The target was the SNF2-related protein from Pseudoflavonifractor phocaeensis.

Target sequence: MGKSHEAMLVINQKWLEGCSRILLVIPNADLLHQWTEMLERFYTVPYVVLTSRKEWQIHSTSDHPNAFIQDAIVITTYDFAADNEEAAKVVNWDLTVFEEANALSPVYQEDNKQAKALKRIAGDSFKLLLTGTPIE

Starting binder sequence: MKLLPFGVIHSISSKEAKELIKEYGEPINQMKIEDDITVYLYNAKDKDGKKMYLVVTMKKDDDEGNETIVEAFIFEQ

Computed backbone of the complex, before any changes:
């Protein structure tokens, strides 16, 4: 809980300072409620949950086909982002945030296709890695 | 403390956090998340002058309102 609140305060500060394309990647949907509850209780920054095809359909139209393009924090999971890499990576993210980022350890995981996809999505964005273990 | 080049969160000790707070003074933002827990955000700099965020979670120890650092993190801006 505390690490999430600390990260969110930084994310909110980046939003206030003009970052308009922010992606928050969580390990799985079980953690979604912790983030959305925190956002609803303590912040006014807009957010969009994009973790499933159902949510994709809610946030896309013929005139707006890429649901990752939002004037809001986009909250997704590792699986959904990786499965939809082509749409996610065309966004010029200002900030990409990765919860439980130990799976993204770069040099030791050549066979981790998900990690490689997320690194391509993040591109040149400022990257905020939230982990319970040190990043090497 | 050595910081990574791409904005990784680094846990820092209470001693390190206190030294930074003393140097930089006032938080630029804060959030009270419980009656006894507040998260504070500071603008800070590393030894080389690189802009950082310092984020400190503090807990009130008793009814007198004294606060102790529960955890602290530093982030590259």
């Amino acid at each position: 809980m505390g690490k999430s609140h600390e990260a969110m305060l930084v994310i909110n500060q980046k939003w206030l300072e003009g970052c308009s394309r922010i992606l928050l990647v969580i390990p799985n949907a079980d953690l979604l409620h912790q983030w959305t509850e925190m956002l609803e209780r303590f912040y006014t920054v807009p957010y969009v949950v994009l973790t499933s095809r159902k949510e994709w359909q809610i946030h896309s139209t013929s005139d707006h086909p890429n649901a990752f393009i939002q004037d809001a924090i986009v909250i997704t999971t590792y699986d959904f982002a990786a499965d939809n890499e082509e749409a996610a990576k065309v966004v010029n993210w200002d900030l990409t945030v990765f919860e439980e980022a130990n799976a993204l350890s770069p040099v030791y995981q050549e066979d981790n296709k998900q990690a490689k996809a997320l690194k391509r999505i993040a591109g040149d964005s400022f990257k905020l890695l939230l982990t319970g273990t040190p990043i090497e | 403390m050595k910081l990574l080049p791409f904005g990784v969160i680094h846990s820092i000790s209470s001693k390190e956090a206190k030294e930074l707070i003393k140097e930089y003074g006032e938080p630029i933002n804060q959030m009270k998340i419980e009656d006894d827990i507040t998260v504070y955000l500071y603008n800070a700099k590393d030894k080389d002058g690189k802009k950082m965020y310092l984020v400190v979670t503090m807990k009130k120890d008793d009814d007198e309102g004294n606060e102790t650092i529960v955890e602290a993190f530093i982030f590259e801006q």

All structures and binding outcomes described here were predicted by computation rather than measured.

Round 1 tested Y40F + L41E + E71Q + Q77N on the binder's strands and tail. Tyr40 had grazed target Leu9, Leu41 had rested against Leu9 and Gln13, Glu71 had faced Glu6, and the Gln77 backbone had hydrogen-bonded to Lys14. By the predictions, the set appeared to compromise binding severely, and the starting design remained the working design. No reliable complex emerged. A charge at position 41, beside the target's hydrophobic Leu9, was a plausible but unisolated cause.

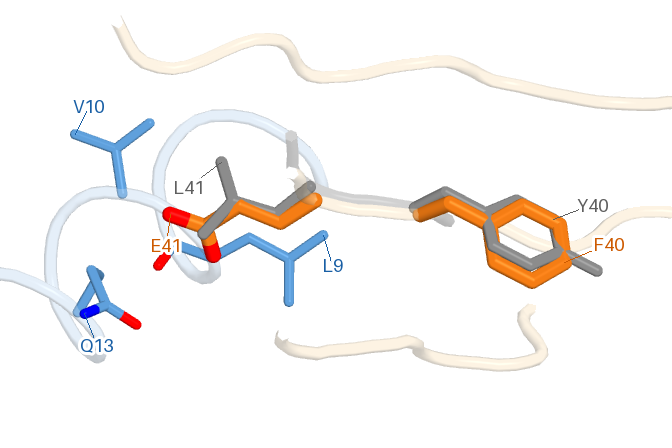
L41E and Y40F are shown near target Leu9, Val10 and Gln13, with old side chains gray, new ones orange and target residues blue. Here and below, any dashes link polar atoms that lie close in one sampled model; the discussion ignores those that don't recur across predictions.

Round 2 introduced L4D + G7A + H10Q + E71R. In the binder's N-terminal loop, Leu4 and His10 had no lasting target contact, and Gly7 only skimmed the target strand from Phe126 to Leu129. Glu71 lay near the like-charged target Glu6. These substitutions favored predicted binding and entered the working design. Arg71 formed a salt bridge with Glu6 and a hydrogen bond to the target Gly2 backbone, while Ala7 met Phe126. Exchanging repulsion for attraction probably helped, although the credit could not be divided.

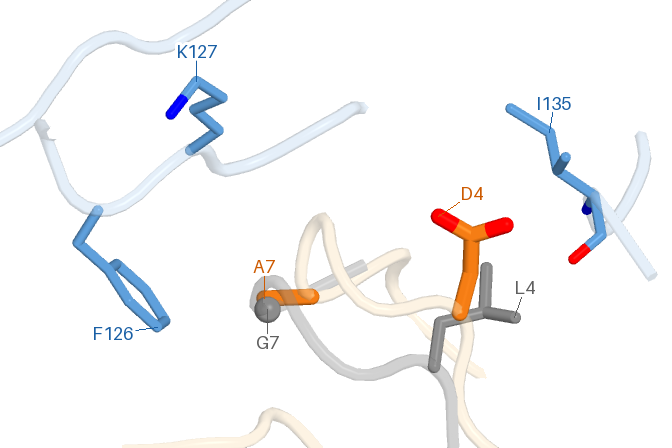
G7A and L4D are shown with target Phe126, Lys127 and Ile135.

Round 3 combined F6M + I33K + F73W + E76A. Binder loop residue Phe6 had touched target Lys127 and Leu129; on the strands, Ile33 had touched His5 and Phe42, Phe73 had met Lys3 and Glu6, and Glu76 had brushed Phe126. Checked in silico, the variant looked like a downgrade and was dropped. Met6 and Trp73 kept the old partners, but Lys33 lost Phe42, and binder Met31 lost neighboring target Tyr43. Lysine may have suited this aromatic patch poorly.

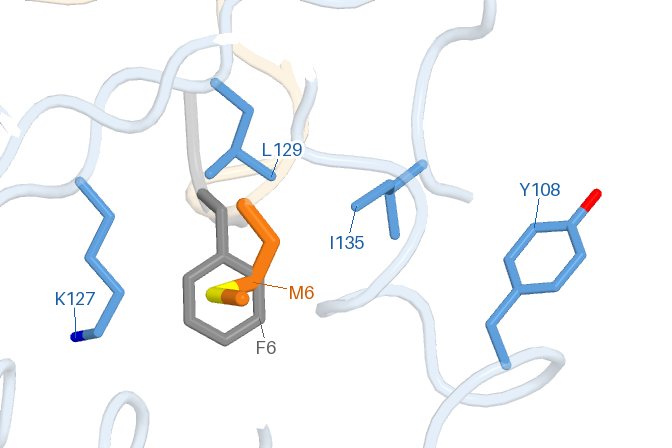
F6M is shown with target Tyr108, Lys127, Leu129 and Ile135.

Round 4 made P5G + I9L + Q77H, all in binder loops. Pro5 had no consistent partner, Ile9 lay against target Lys3 and Leu130, and the Gln77 backbone bonded to Lys14. Judged against the working design, the variant's predicted hold was firmer, and it was carried forward. Leu9 now contacted target Ala7, while Gly5 and His77 made only glancing contacts. Binder Asp4 gained a salt bridge with target Lys119, and Phe6 reached Phe98. A flexible glycine and a differently branched side chain may have let the loop settle better.

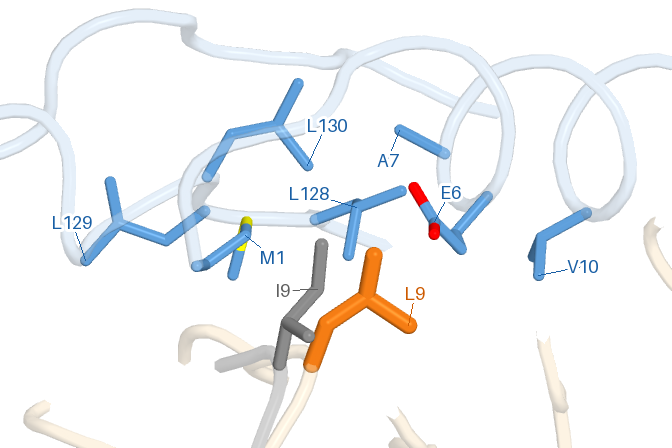
I9L is shown with target Glu6, Ala7, Val10 and Leu128 to Leu130.

Round 5 tested F6P + Y53N + F73Y + F75Y. Binder Phe6 had contacted target Phe98, Val107, Lys127 and Leu129. Tyr53, on the third strand, had lain along target helix residues Val10, Gln13 and Lys14 and hydrogen-bonded to Glu17. Phe73 had touched Glu6, and Phe75 had touched Val10, Phe126 and Leu128. With these substitutions, the complex was expected to be about as stable as before, and the working design stood. Pro6 retained only Lys127 and Leu129, Asn53 disengaged, and both new tyrosines kept the old contacts. A new backbone hydrogen bond from binder Leu9 to target Leu129 may have offset the losses.

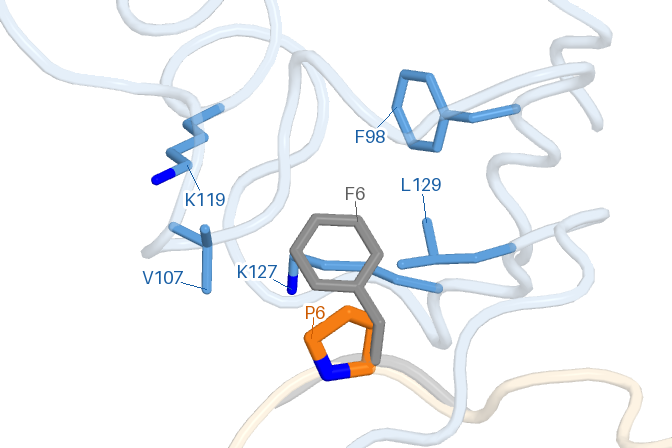
F6P is shown with target Phe98, Val107, Lys119, Lys127 and Leu129.

Round 6 applied L9Q + Y53L + F73Y + F75Y, replacing the binder leucine that touched target Ala7 and the same strand aromatics that faced the target helix. The combination appeared to compromise modelled binding and was discarded. Gln9 met Leu130 and formed a backbone bond with Leu129, Leu53 kept only Val10, and Tyr75 lost Phe126. Since round 5 had tolerated both tyrosines and a disengaged residue 53, polar Gln9 was a reasonable suspect, though not a proven one.

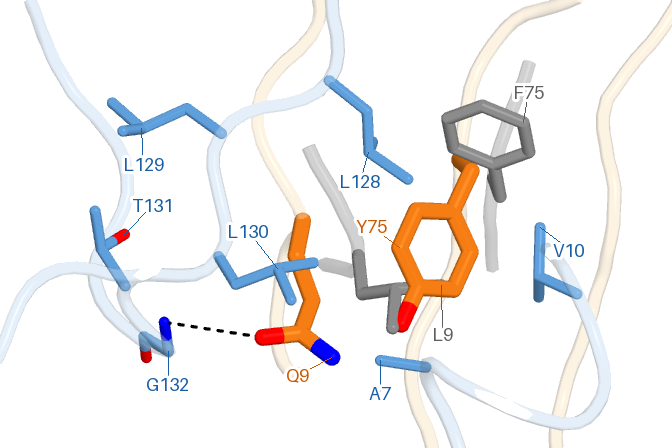
L9Q and F75Y are shown with target Ala7, Val10 and Leu128 to Gly132.

Round 7 examined F6Y + I33Y + R71K. Binder Phe6 had occupied the patch around target Phe98, Ile33 had contacted His5 and Phe42, and Arg71 had paired with Glu6. The substitutions had a neutral influence on predicted binding and were not retained. Tyr6 traded Val107 for Leu104, and Tyr33 added Met38 and hydrogen bonds to Tyr43 and the His5 backbone. Lys71 preserved the salt bridge, suggesting that either positive residue could serve. The added contacts brought no net gain.

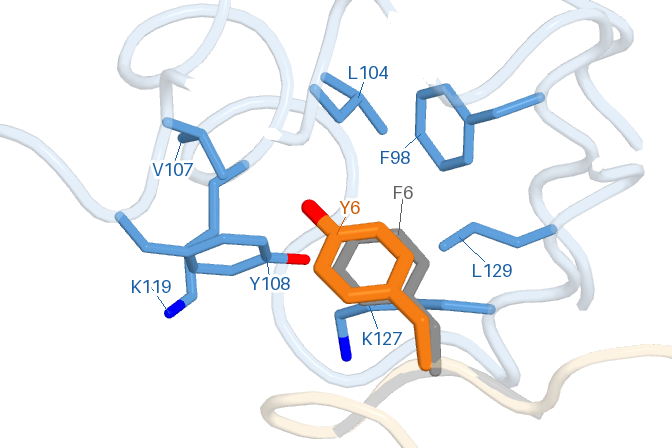
F6Y is shown with target Phe98, Leu104, Val107, Lys127 and Leu129.

Round 8 introduced F6L + V39F + L41S. Besides loop residue Phe6, this altered the binder's second strand, where Val39 had touched target Glu6 and Leu9, and Leu41 had touched Leu9 and Gln13. In silico, this looked like a large downgrade, and it was set aside. The binder shifted on the target: Ser41 lost contact, Phe39 met His5 and Leu9, and Leu6 no longer reached Phe98 or Val107. Added bulk at 39 and lost hydrophobic surface at 41 probably disturbed the fit against the helix.

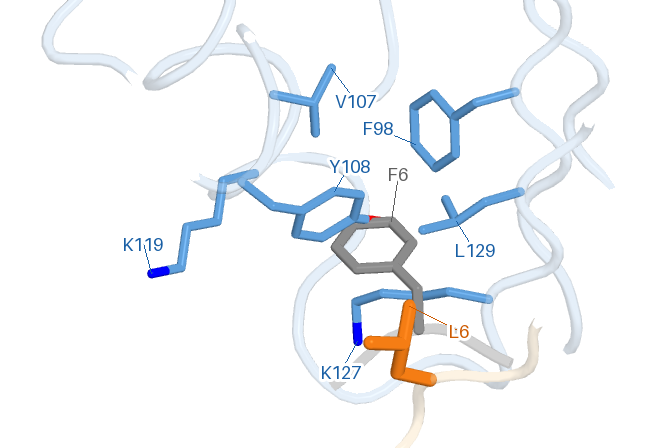
F6L is shown with target Phe98, Val107, Tyr108, Lys127 and Leu129.

Round 9 combined L3M + F6K + L41T + F75Y. Binder Leu3 had touched target Tyr108, Phe6 the Phe98 patch, Leu41 the helix at Leu9 and Gln13, and Phe75 the cluster of Val10, Phe126 and Leu128. Relative to the working design, the predicted hold was far looser, and the variant was abandoned. Its placement on the target could not be trusted. As in rounds 1 and 8, a polar residue at 41 accompanied a large loss, although Lys6 could also have contributed.

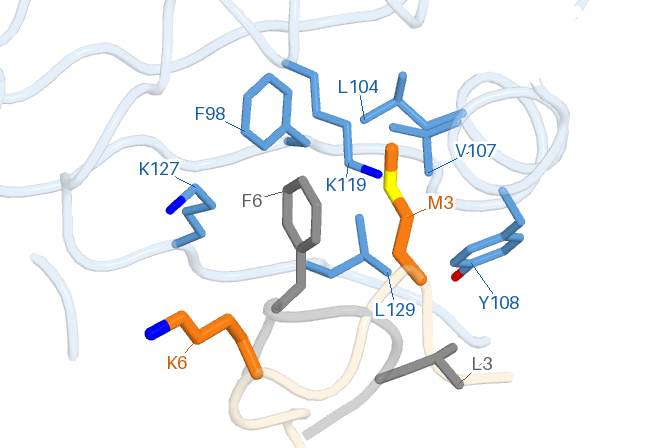
L3M and F6K, laid onto the earlier design's pose, are shown with target Phe98, Val107, Tyr108, Lys127 and Leu129.

Round 10 made F6K + V8I + L9I in the binder loop, where Phe6 had contacted Lys127 and nearby hydrophobic target residues, Val8 had met Leu129, and Leu9 had met Ala7. The resulting complex was predicted to be less stable and was not pursued. Ile8 kept Leu129, and Ile9 returned to Lys3 and Leu130. Lys6 touched only target Lys127, placing like charges together. That repulsion, the reversal at position 9, or both could have explained the decline.

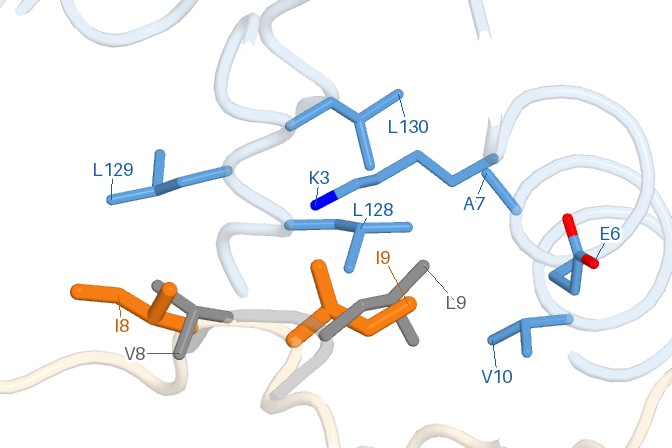
L9I and V8I are shown with target Lys3, Ala7, Val10, Leu129 and Leu130.

Round 11 tested E76D alone, at a residue of the binder's fourth strand that only brushed target Phe126. The substitution appeared neutral in the predictions and was not kept. Asp76 had no persistent partner, consistent with a peripheral position where shortening an acidic side chain mattered little.

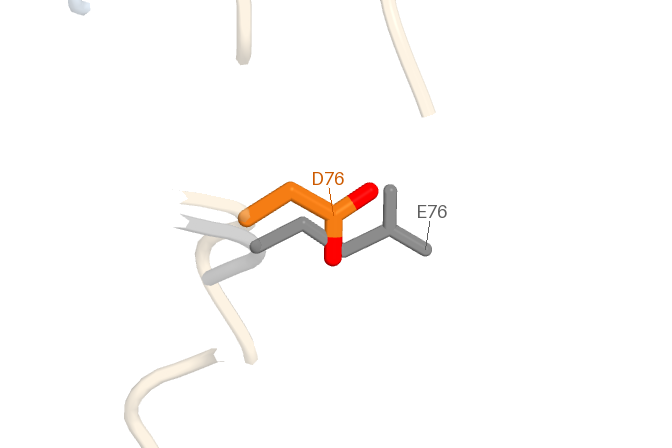
E76D is shown, with no target residue close enough to be drawn.

Round 12 made F75L at the neighboring binder position, where the ring had contacted target Val10, Phe126 and Leu128. This substitution favored predicted binding and joined the working design. Leu75 kept Phe126 and Leu128 but gave up Val10. The contacts alone did not explain the gain; a smaller hydrophobic side chain may have fitted more comfortably between the target's helix and strand.

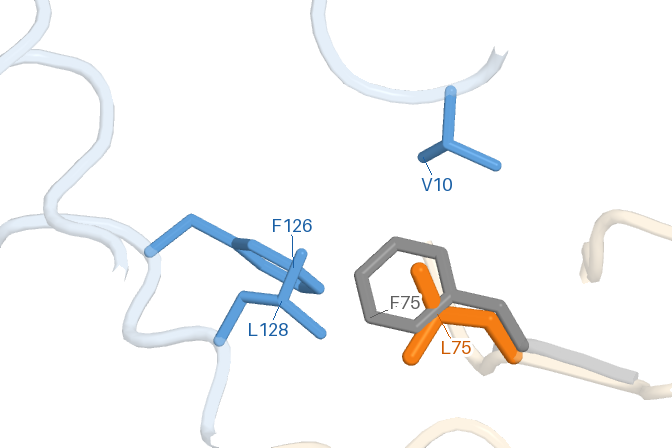
F75L is shown with target Val10, Phe126 and Leu128.

Round 13 tested F6A, removing the binder ring that touched target Phe98, Val107, Lys119, Lys127 and Leu129. Checked in silico, it made no appreciable difference, and Phe6 stayed. Ala6 retained only Lys127, but binder Leu3 took up contacts with Phe98 and Lys119. The loop apparently compensated, making the ring dispensable despite its broad reach.

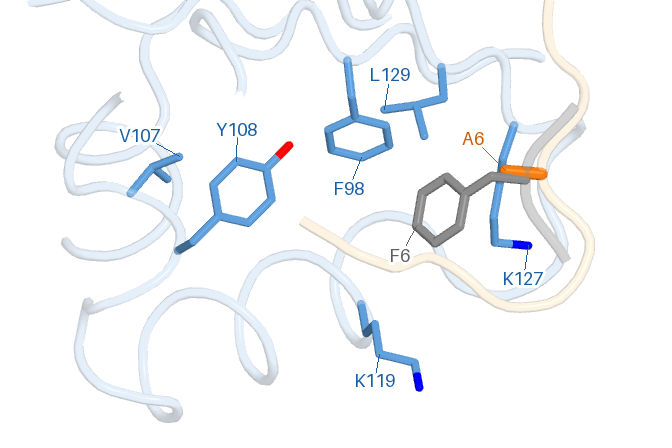
F6A is shown with target Phe98, Val107, Lys119, Lys127 and Leu129.

Round 14 applied A7P + K51P + D61L + H77Q. Binder Ala7 had touched target Phe126 and formed backbone hydrogen bonds with Lys127 and Leu129. Lys51 and Asp61 had no regular partners, and His77 grazed Lys14 and Phe126. Compared with the working design, the modelled hold was looser, and the set was dropped. Pro7 lost the bond to Lys127, and binder Phe6 withdrew from Phe98, Val107 and Lys119. Proline lacks an amide hydrogen, so it probably weakened pairing with the target strand.

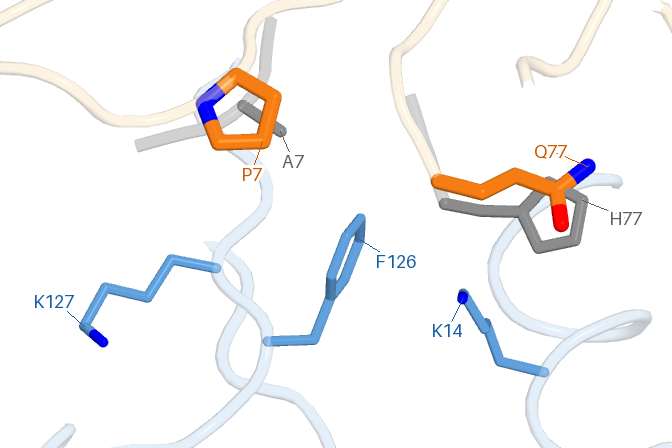
A7P and H77Q are shown with target Lys14, Phe126 and Lys127.

Round 15 tested A7P + K50N + V55I. Binder Ala7 had paired with the target strand, Lys50 had made no sustained contact, and Val55 had touched target Glu6. With these changes, the complex was expected to be less stable, and the working design was unchanged. Ile55 added Val10, but Pro7 again lacked the Lys127 backbone bond, and Phe6 again withdrew. The same pattern among different accompanying substitutions strengthened the case against proline.

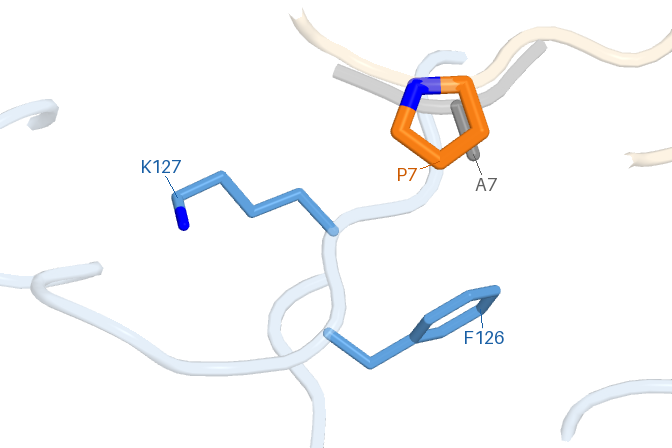
A7P is shown with target Phe126 and Lys127.

Round 16 made A7F alone, enlarging the binder residue that lay beside target Phe126 and bonded to the Lys127 and Leu129 backbone. It appeared neutral for computed binding and was not adopted. Phe7 preserved all these interactions, suggesting that backbone pairing mattered more here than side-chain size.

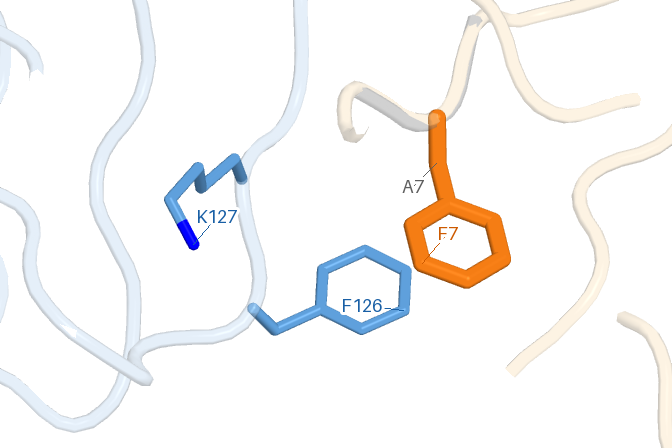
A7F is shown with target Phe126 and Lys127.

The best design overall came from round 12 and carried L4D + P5G + G7A + I9L + H10Q + E71R + F75L + Q77H. It was predicted, with a confidently modelled interface, to bind far better than the starting design.

Final binder sequence: MKLDGFAVLQSISSKEAKELIKEYGEPINQMKIEDDITVYLYNAKDKDGKKMYLVVTMKKDDDEGNETIVRAFILEH

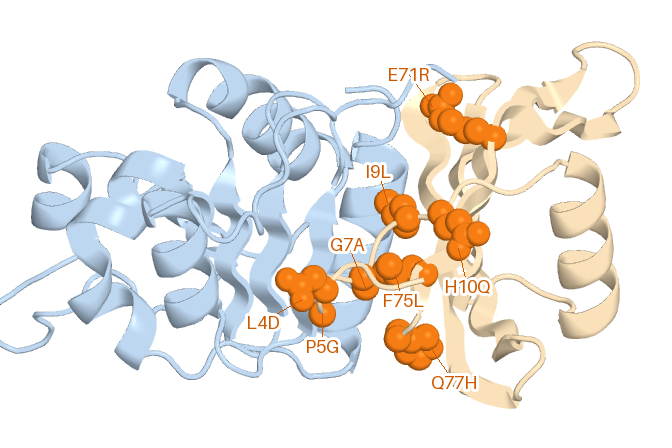
The whole final complex is shown with the target pale blue, the binder pale orange and the side chains that differ from the start as orange spheres.

The predictions favored a binder that laid its sheet against the target's N-terminal helix and paired a loop with the strand from Phe126 to Leu129. On the sheet, they favored hydrophobic Val39 and Leu41 against target Leu9, Met31 and Ile33 near Phe42, and a positive residue at 71 opposite Glu6. Leucine was preferred to phenylalanine at 75, beside target Phe126 and Leu128, the only gain traced to a single substitution. In the loop, they favored a residue at 7 able to donate a backbone hydrogen bond and leucine at 9, with Asp4 pairing with target Lys119. Phe6 and Tyr53 made broad contacts but could be replaced without net loss in some variants. The choices to avoid, all inferred from combined substitutions, were polar residues at 41, proline at 7 and lysine at 6, and more tentatively lysine at 33 and a bulky ring at 39.